Researcher: The target is a Bacteroidota protein containing a C-type lysozyme inhibitor domain, and the binder is an 85-residue helical minibinder.

Target sequence: MRHTYLFVLLTFVATSISTSCIKEKETQPMSCVLETANAVFTEASIEVTYTLEVSGDYQVASFYYYDETGKVIIENPTGPSSITVALTNQKLLKAGAEGSVKTGAMKVSYTAQTNTNLYTGSDQCVQTTQ

Starting binder: NEFLERFKELFQRHRDIILLFFEDVREDYREDGYIDGRRLRRQVRSFLKNAGTSREFRELREKLSEEEREELEDWIEEEIRRLIQ

Here is the predicted structure of the unmutated complex.
Amino acid sequence: MRHTYLFVLLTFVATSISTSCIKEKETQPMSCVLETANAVFTEASIEVTYTLEVSGDYQVASFYYYDETGKVIIENPTGPSSITVALTNQKLLKAGAEGSVKTGAMKVSYTAQTNTNLYTGSDQCVQTTQ
Amino acid sequence: NEFLERFKELFQRHRDIILLFFEDVREDYREDGYIDGRRLRRQVRSFLKNAGTSREFRELREKLSEEEREELEDWIEEEIRRLIQ
Repeated sequence: MRHTYLFVLLTFVATSISTSCIKEKETQPMSCVLETANAVFTEASIEVTYTLEVSGDYQVASFYYYDETGKVIIENPTGPSSITVALTNQKLLKAGAEGSVKTGAMKVSYTAQTNTNLYTGSDQCVQTTQ
Repeated sequence: NEFLERFKELFQRHRDIILLFFEDVREDYREDGYIDGRRLRRQVRSFLKNAGTSREFRELREKLSEEEREELEDWIEEEIRRLIQ
């Protein structure tokens, strides 16, 4: 009677330990701090498209870009984003993001095309299976 | 050196546009109350690389020795500090 109850308890404990060991095989998140190069346009006005691209297993804590008012921050965006702003005065062009990826990617970029110039910048963070 | 002085002169002529390139450093100063030297040096080097959008800046920079380029970086850092602070 007493020994039978003890064997059953040991079996449940062993099962729990095995389950815990299986979880330790997951890829660890890689921290990402993304920042494009700076640019300043010379035109009287431009239209800039800022893009956040994401894929796979990611978490974006923040995405930012610069508009007519200065730095705009979006907290915890849920997916990809594409934001077009019109600038009528010379301003800084820059975007960035913070977050993490397990097996996935995060990318920030901007593009502005004028009759005479192309302004681009990008940065990305990628982790494949490790 | 003649090219170094011409570069400084051109920098001052375009001072307002150049400060816009450093707006992120200015924002950091407003938030933190100081300018991080490593960040400023990185942005100065980025400016010198990307100020090649102006052929005139690039051509003057290309005529400088390595010592003169380093002197220029130091001068730009101090000028940006003066203008932001």

Where is the site?

Modeller: It spans target strands and loops, including the stretch from E35 to V40, Q90 to L92, and K94. The binder's first helix presents L20, F21, E23 and D24, while R39 in its second helix pairs with target E35. Every structure and binding change here comes from prediction, with nothing measured at the bench.

Researcher: What does the binder substitution I18V do?

Modeller: It ranks about level with the starting design, which remains the parent, the best so far. Neither side chain at this first-helix position holds a steady contact with the target.

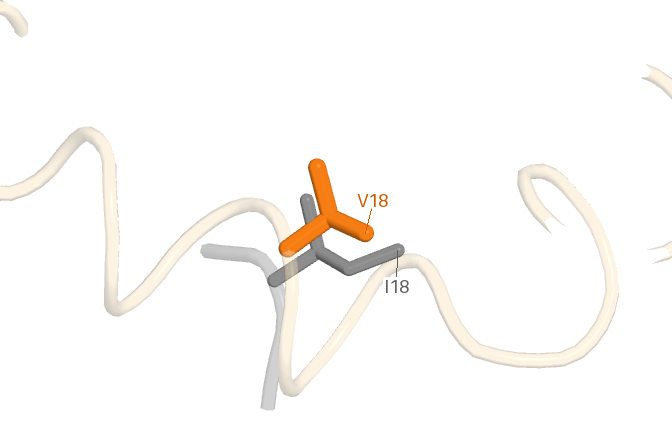
I18V, with no target residue near enough to draw; close-ups show old side chains in gray, new ones in orange and target residues in blue. Here and below, any dashes link polar atoms that lie close in one sampled model; a bond that most other predictions lack is treated as absent in the text.

Researcher: What about L20K, E23Y, D24K and N50M together?

Modeller: That variant badly underperforms in silico and cannot be placed reliably. In the parent, L20 rests against target V40 and Q90, E23 against L92, and D24 forms a salt bridge with K94; N50 only grazes N38. Adding charge beside V40 or reversing it opposite K94 could each be costly, but the effects aren't separable.

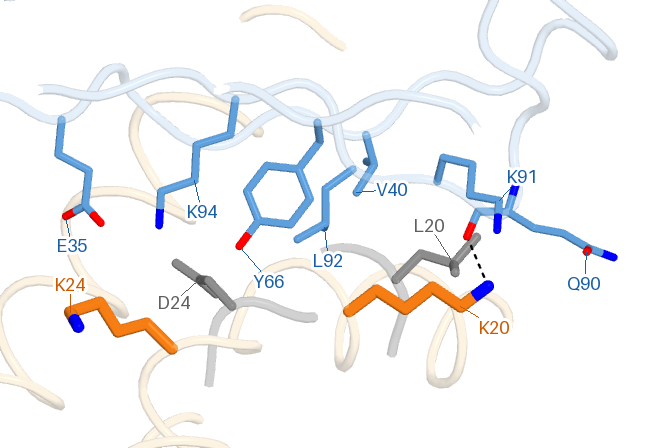
D24K and L20K, with target residues including E35, V40, L92 and K94.

Researcher: And L20Q alone?

Modeller: It is predicted to diminish binding sharply, again leaving the pose uncertain. Glutamine is near leucine in size but polar, which suggests that the surface around target V40 needs a hydrophobic partner.

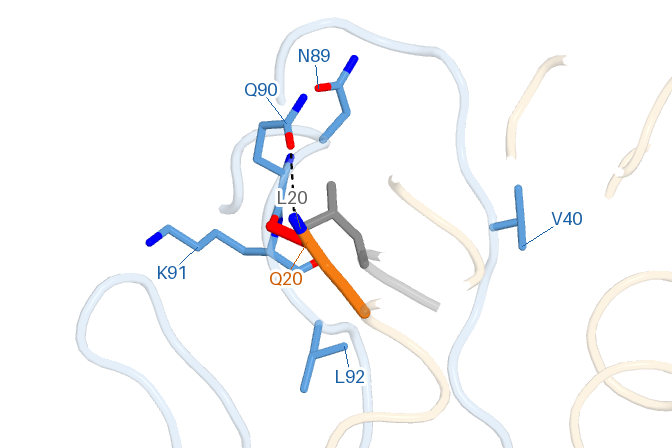
L20Q beside target V40, Q90, K91 and L92.

Researcher: How does Q43N, in the second helix, fare?

Modeller: It ranks higher and becomes the parent. Glutamine brushes target E35 and N38, and the shorter asparagine brushes only N38. Such faint contacts don't explain the gain.

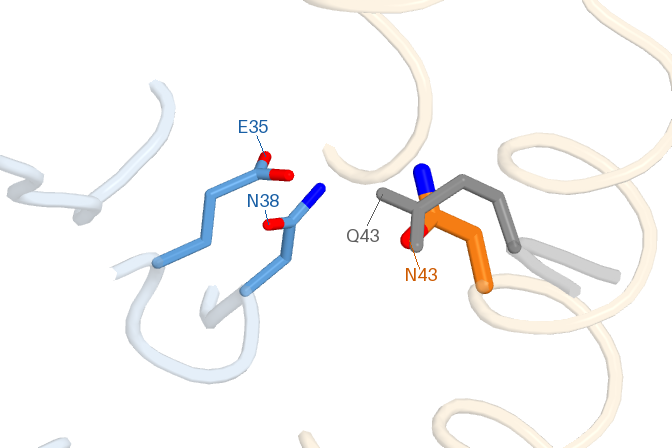
Q43N with target E35 and N38.

Researcher: What happens with F21Y?

Modeller: It is expected to hurt, so phenylalanine stays. Both rings lie against target N38, A39 and V40, with the binder backbone hydrogen-bonded to N38. Tyrosine adds a hydrogen bond to the N38 backbone, but that may not repay stripping water from its hydroxyl.

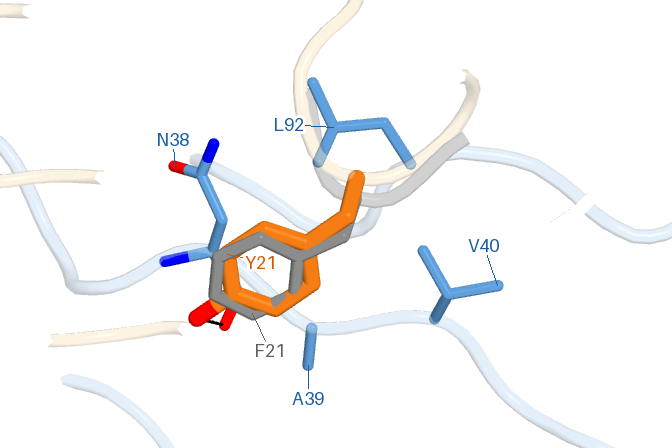
F21Y near target N38, A39, V40 and L92.

Researcher: And F21L?

Modeller: Leucine underperforms in silico. It keeps the backbone hydrogen bond and touches the same target residues, so perhaps a broad ring covers this loop better.

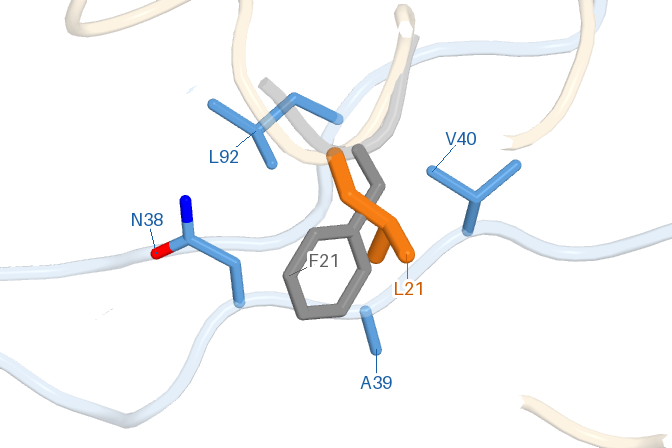
F21L against target N38, A39, V40 and L92.

Researcher: What does L20D do?

Modeller: It ranks far lower, with no dependable pose. Aspartate is short and charged, so it probably cannot replace leucine's packing against target V40 and Q90.

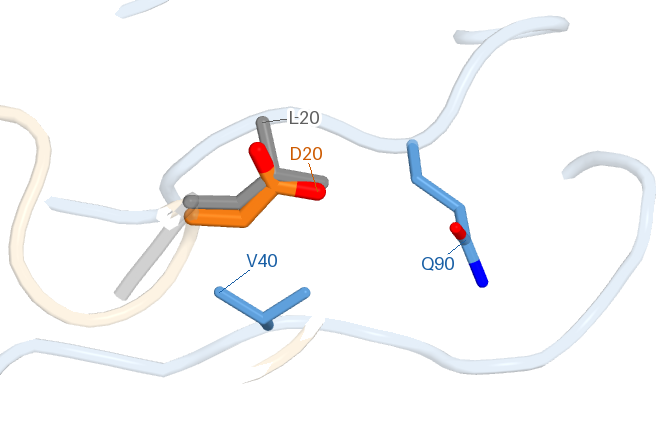
L20D laid onto the parent's pose, with target V40 and Q90.

Researcher: And L20I?

Modeller: Isoleucine is predicted to boost binding and is carried forward. It retains leucine's contacts with target V40 and Q90 and also reaches K91. It is similarly hydrophobic but branches closer to the backbone, a shape that seems to fit better.

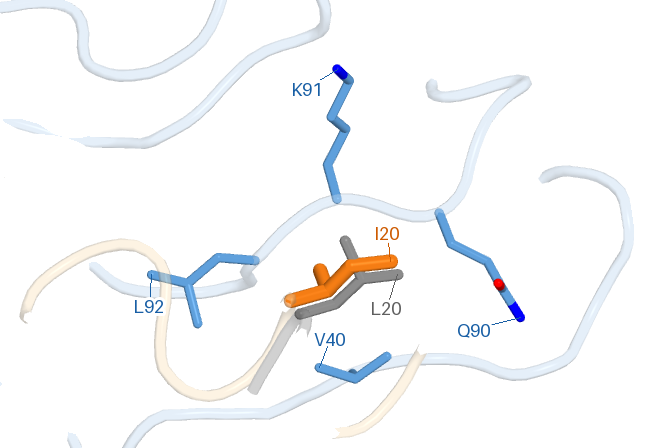
L20I among target V40, Q90, K91 and L92.

Researcher: How about I17L, F21Y, E23Q and D36N together?

Modeller: This variant outperforms the parent in silico and replaces it. L17 sits on target V40 and Q90, as isoleucine does. Y21 adds its bond to the N38 backbone but leaves A39, Q23 touches Y66 as well as L92, and loop residue 36 stays clear of the target. Binder I20 takes up contact with L92 as D24 loses it, and binder R42 gains a hydrogen bond to the E35 backbone. No single substitution can take the credit, particularly as F21Y alone ranks lower in an earlier parent.

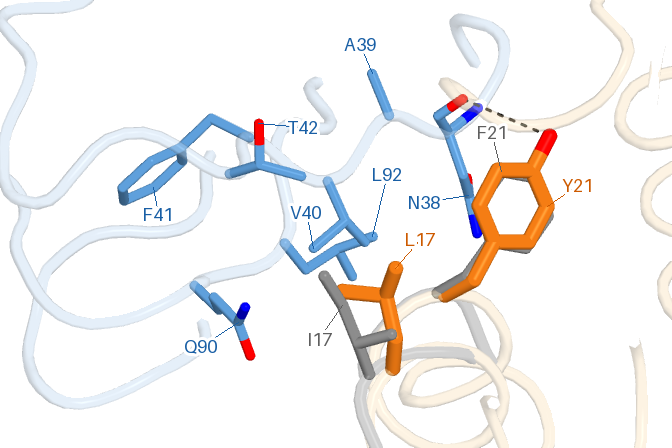
F21Y and I17L, with target residues including N38, V40, Q90 and L92.

Researcher: What comes of I20R?

Modeller: It is expected to hurt a great deal. Arginine hydrogen-bonds to the backbone of target N89 and still touches Q90, but gives up V40, K91 and L92. Binder R42 also loses its bond to E35 and lies near the like-charged K94. A polar bond seems a poor trade for hydrophobic packing here.

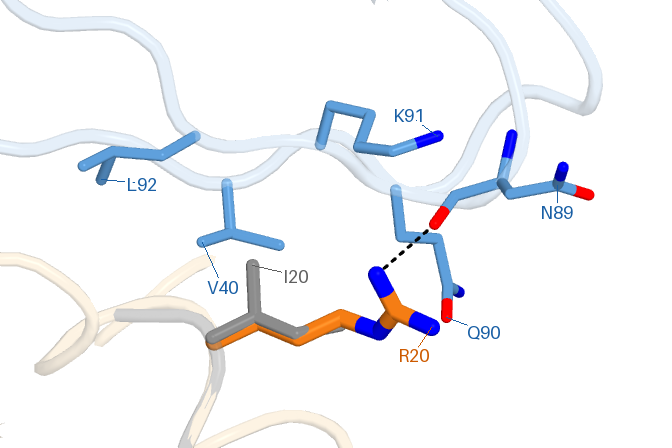
I20R with target V40, N89, Q90, K91 and L92.

Researcher: And I20L, E27L, S46M and T53F as a set?

Modeller: The set ranks far lower. L20 keeps only target V40, which binder L17 loses. L27 still leans on Y66 but cannot make glutamate's hydrogen bond to it. M46 packs against A37, which serine only skims, while F53 loses threonine's slight touch on V40. The losses in the first helix may contribute, though none is isolated.

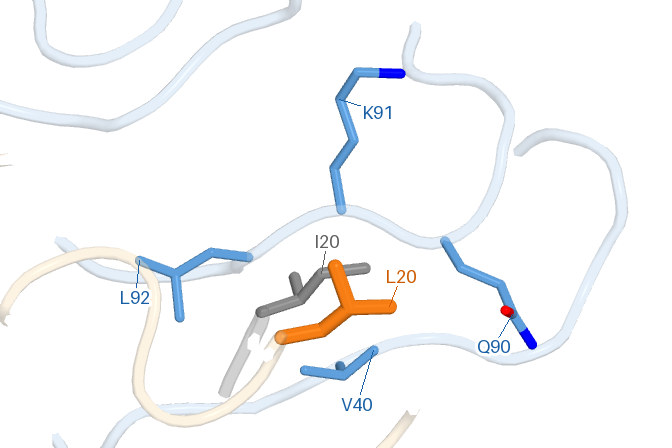
I20L beside target V40, Q90, K91 and L92.

Researcher: Does D16R change anything?

Modeller: Predicted binding is essentially unchanged, and the parent stays. Neither residue engages the target steadily, which is probably why reversing the charge matters so little.

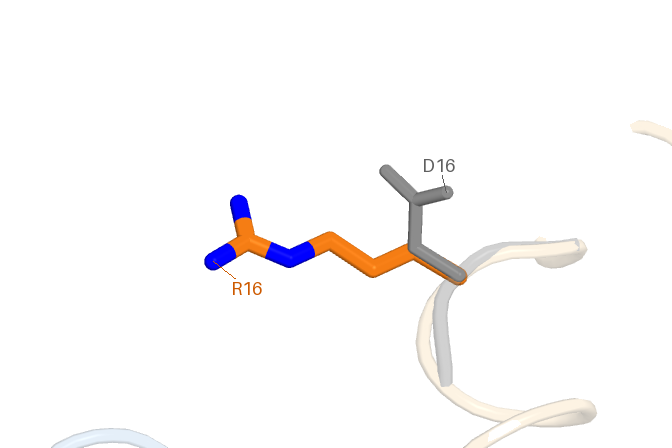
D16R, with no target residue within drawing range.

Researcher: What about Y21Q?

Modeller: It underperforms heavily in silico. Glutamine keeps the binder backbone's bond to target N38 and still touches N38 and V40, but tyrosine's bond to the N38 backbone is gone. Since phenylalanine works without that bond, losing the ring is likely part of the cost.

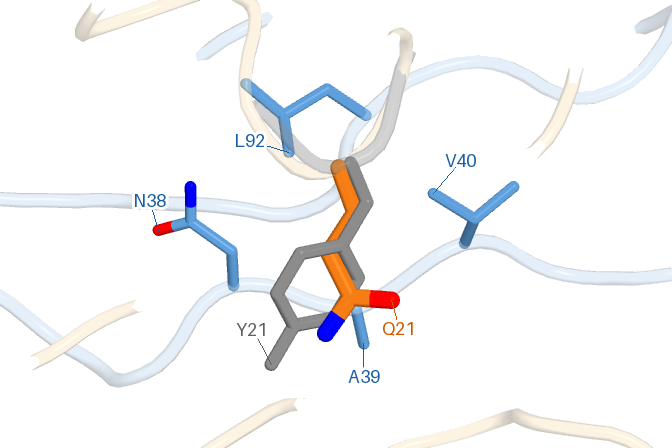
Y21Q near target N38, A39, V40 and L92.

Researcher: And N43Q?

Modeller: Restoring glutamine is predicted to diminish binding. It gains a hydrogen bond to target N38, yet binder R42 stops packing against E35. The longer side chain may disturb its neighbour; with either parent, asparagine ranks higher.

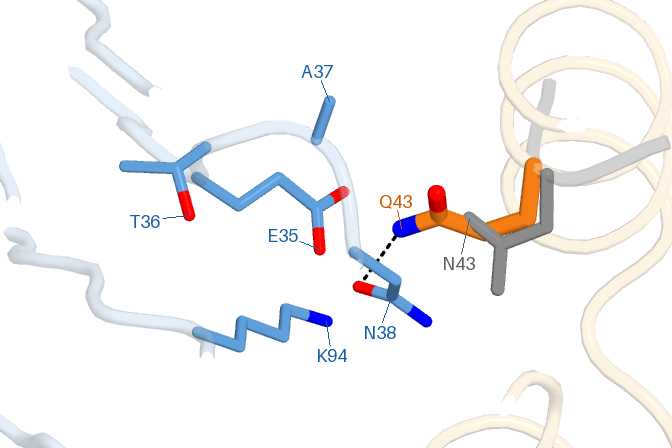
N43Q with target residues including E35, N38 and K94.

Researcher: How do D16R, R42K, T53V and D74E do together?

Modeller: They rank about the same as the parent and aren't kept. R16 now hydrogen-bonds to target Q90, and K42 preserves the bond to the E35 backbone without arginine's packing. V53 grazes target T42 instead of V40, and position 74 stays away from the interface. Binder L17 loses V40 and I20 loses Q90, so gains and losses may cancel.

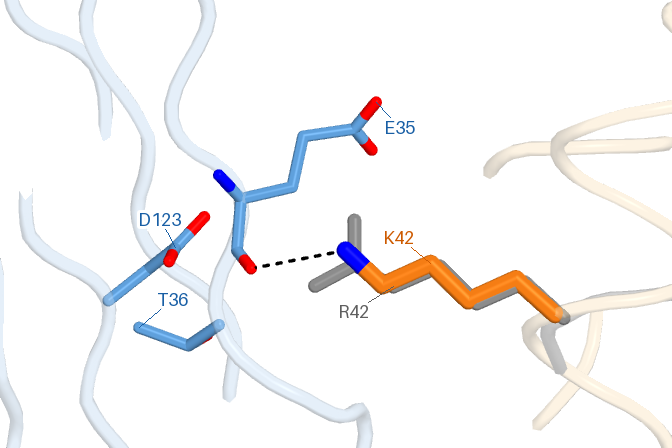
R42K with target E35, T36 and D123.

Researcher: What of Y21F, Q23M, N43Y and S46F?

Modeller: That combination is expected to hurt severely, and no trustworthy pose emerges. It removes Y21's hydroxyl, alters the contact with target Y66 and L92, and puts large rings where small residues skim N38 and A37. Crowding is plausible, but the cause can't be assigned.

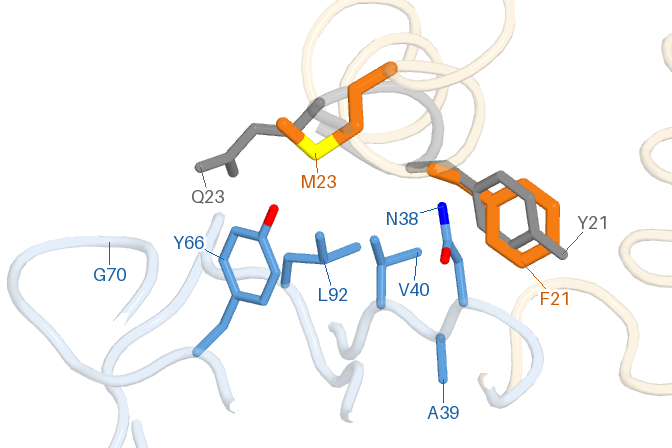
Y21F and Q23M, with target residues including N38, V40, Y66 and L92.

Researcher: And L17Y, I20V, Y21Q and R42Y?

Modeller: The variant ranks far lower. Y17 keeps target V40 and Q90, but the smaller V20 loses Q90. Q21 neither packs on N38 nor bonds to its backbone, and Y42 only skims E35 and A37, without arginine's hydrogen bond. Y21Q alone is predicted to cost a lot, so the others needn't all be harmful.

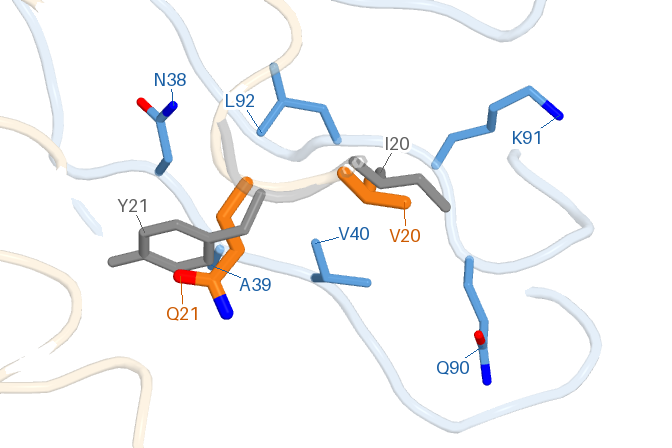
I20V and Y21Q, with target residues including N38, V40, Q90 and L92.

Researcher: What about Q12E, Y21L, N43Q and A51L?

Modeller: They underperform in silico. Positions 12 and 51 have no steady target contact before or after. L21 picks up target A39 but lacks the bond to the N38 backbone, Q43 makes only glancing contacts, and binder R42 lets go of E35. This agrees with the lower rankings for leucine at 21 and glutamine at 43 separately.

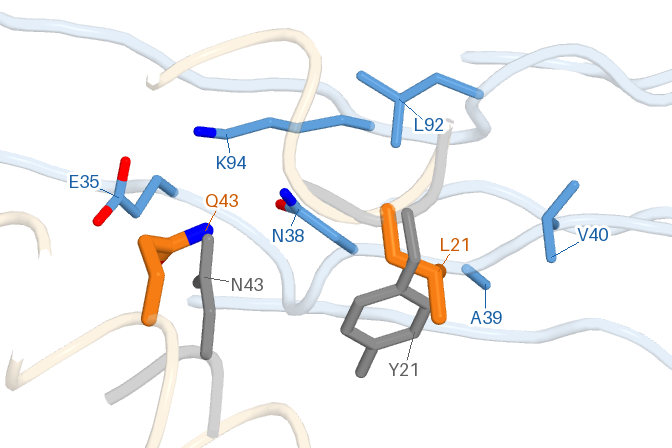
Y21L and N43Q, with target residues including E35, N38, V40 and K94.

Researcher: Which design is best overall?

Modeller: The one carrying I17L, L20I, F21Y, E23Q, D36N and Q43N. It ranks far higher than the start, with a confidently predicted interface.

Final binder: NEFLERFKELFQRHRDLILIYFQDVREDYREDGYINGRRLRRNVRSFLKNAGTSREFRELREKLSEEEREELEDWIEEEIRRLIQ

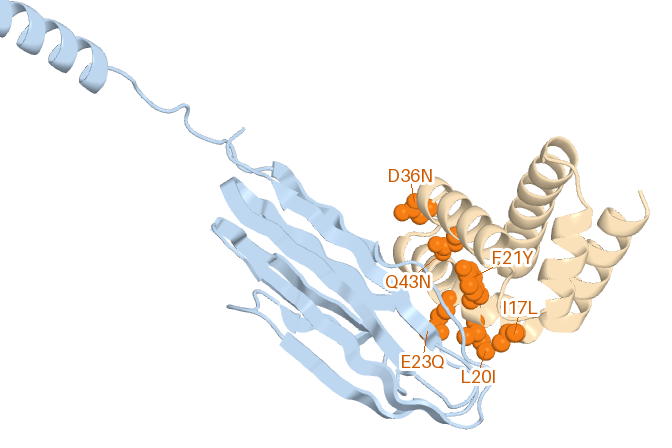
The final complex, with the target pale blue, the binder pale orange and side chains that differ from the start as orange spheres.

Researcher: So what does this target want from a binder?

Modeller: The predictions favor a first helix that lays hydrophobic side chains over target V40 and Q90 to L92. Position 20 is especially sensitive: isoleucine leads leucine, while glutamine, aspartate and arginine rank far lower. L17 packs alongside it. Position 21 favors an aromatic ring against N38 and V40, though tyrosine appears in a higher-ranking variant only alongside other substitutions.

Polar contacts surround that patch. Binder D24 pairs with target K94 and hydrogen-bonds to N38, Q23 and E27 meet Y66, and R39 and R42 hold E35, although none of these is tested alone. Position 43 favors asparagine over glutamine. The predictions argue against polar or charged residues at 20, against dropping the ring at 21, and against chasing an extra hydrogen bond at the expense of packing.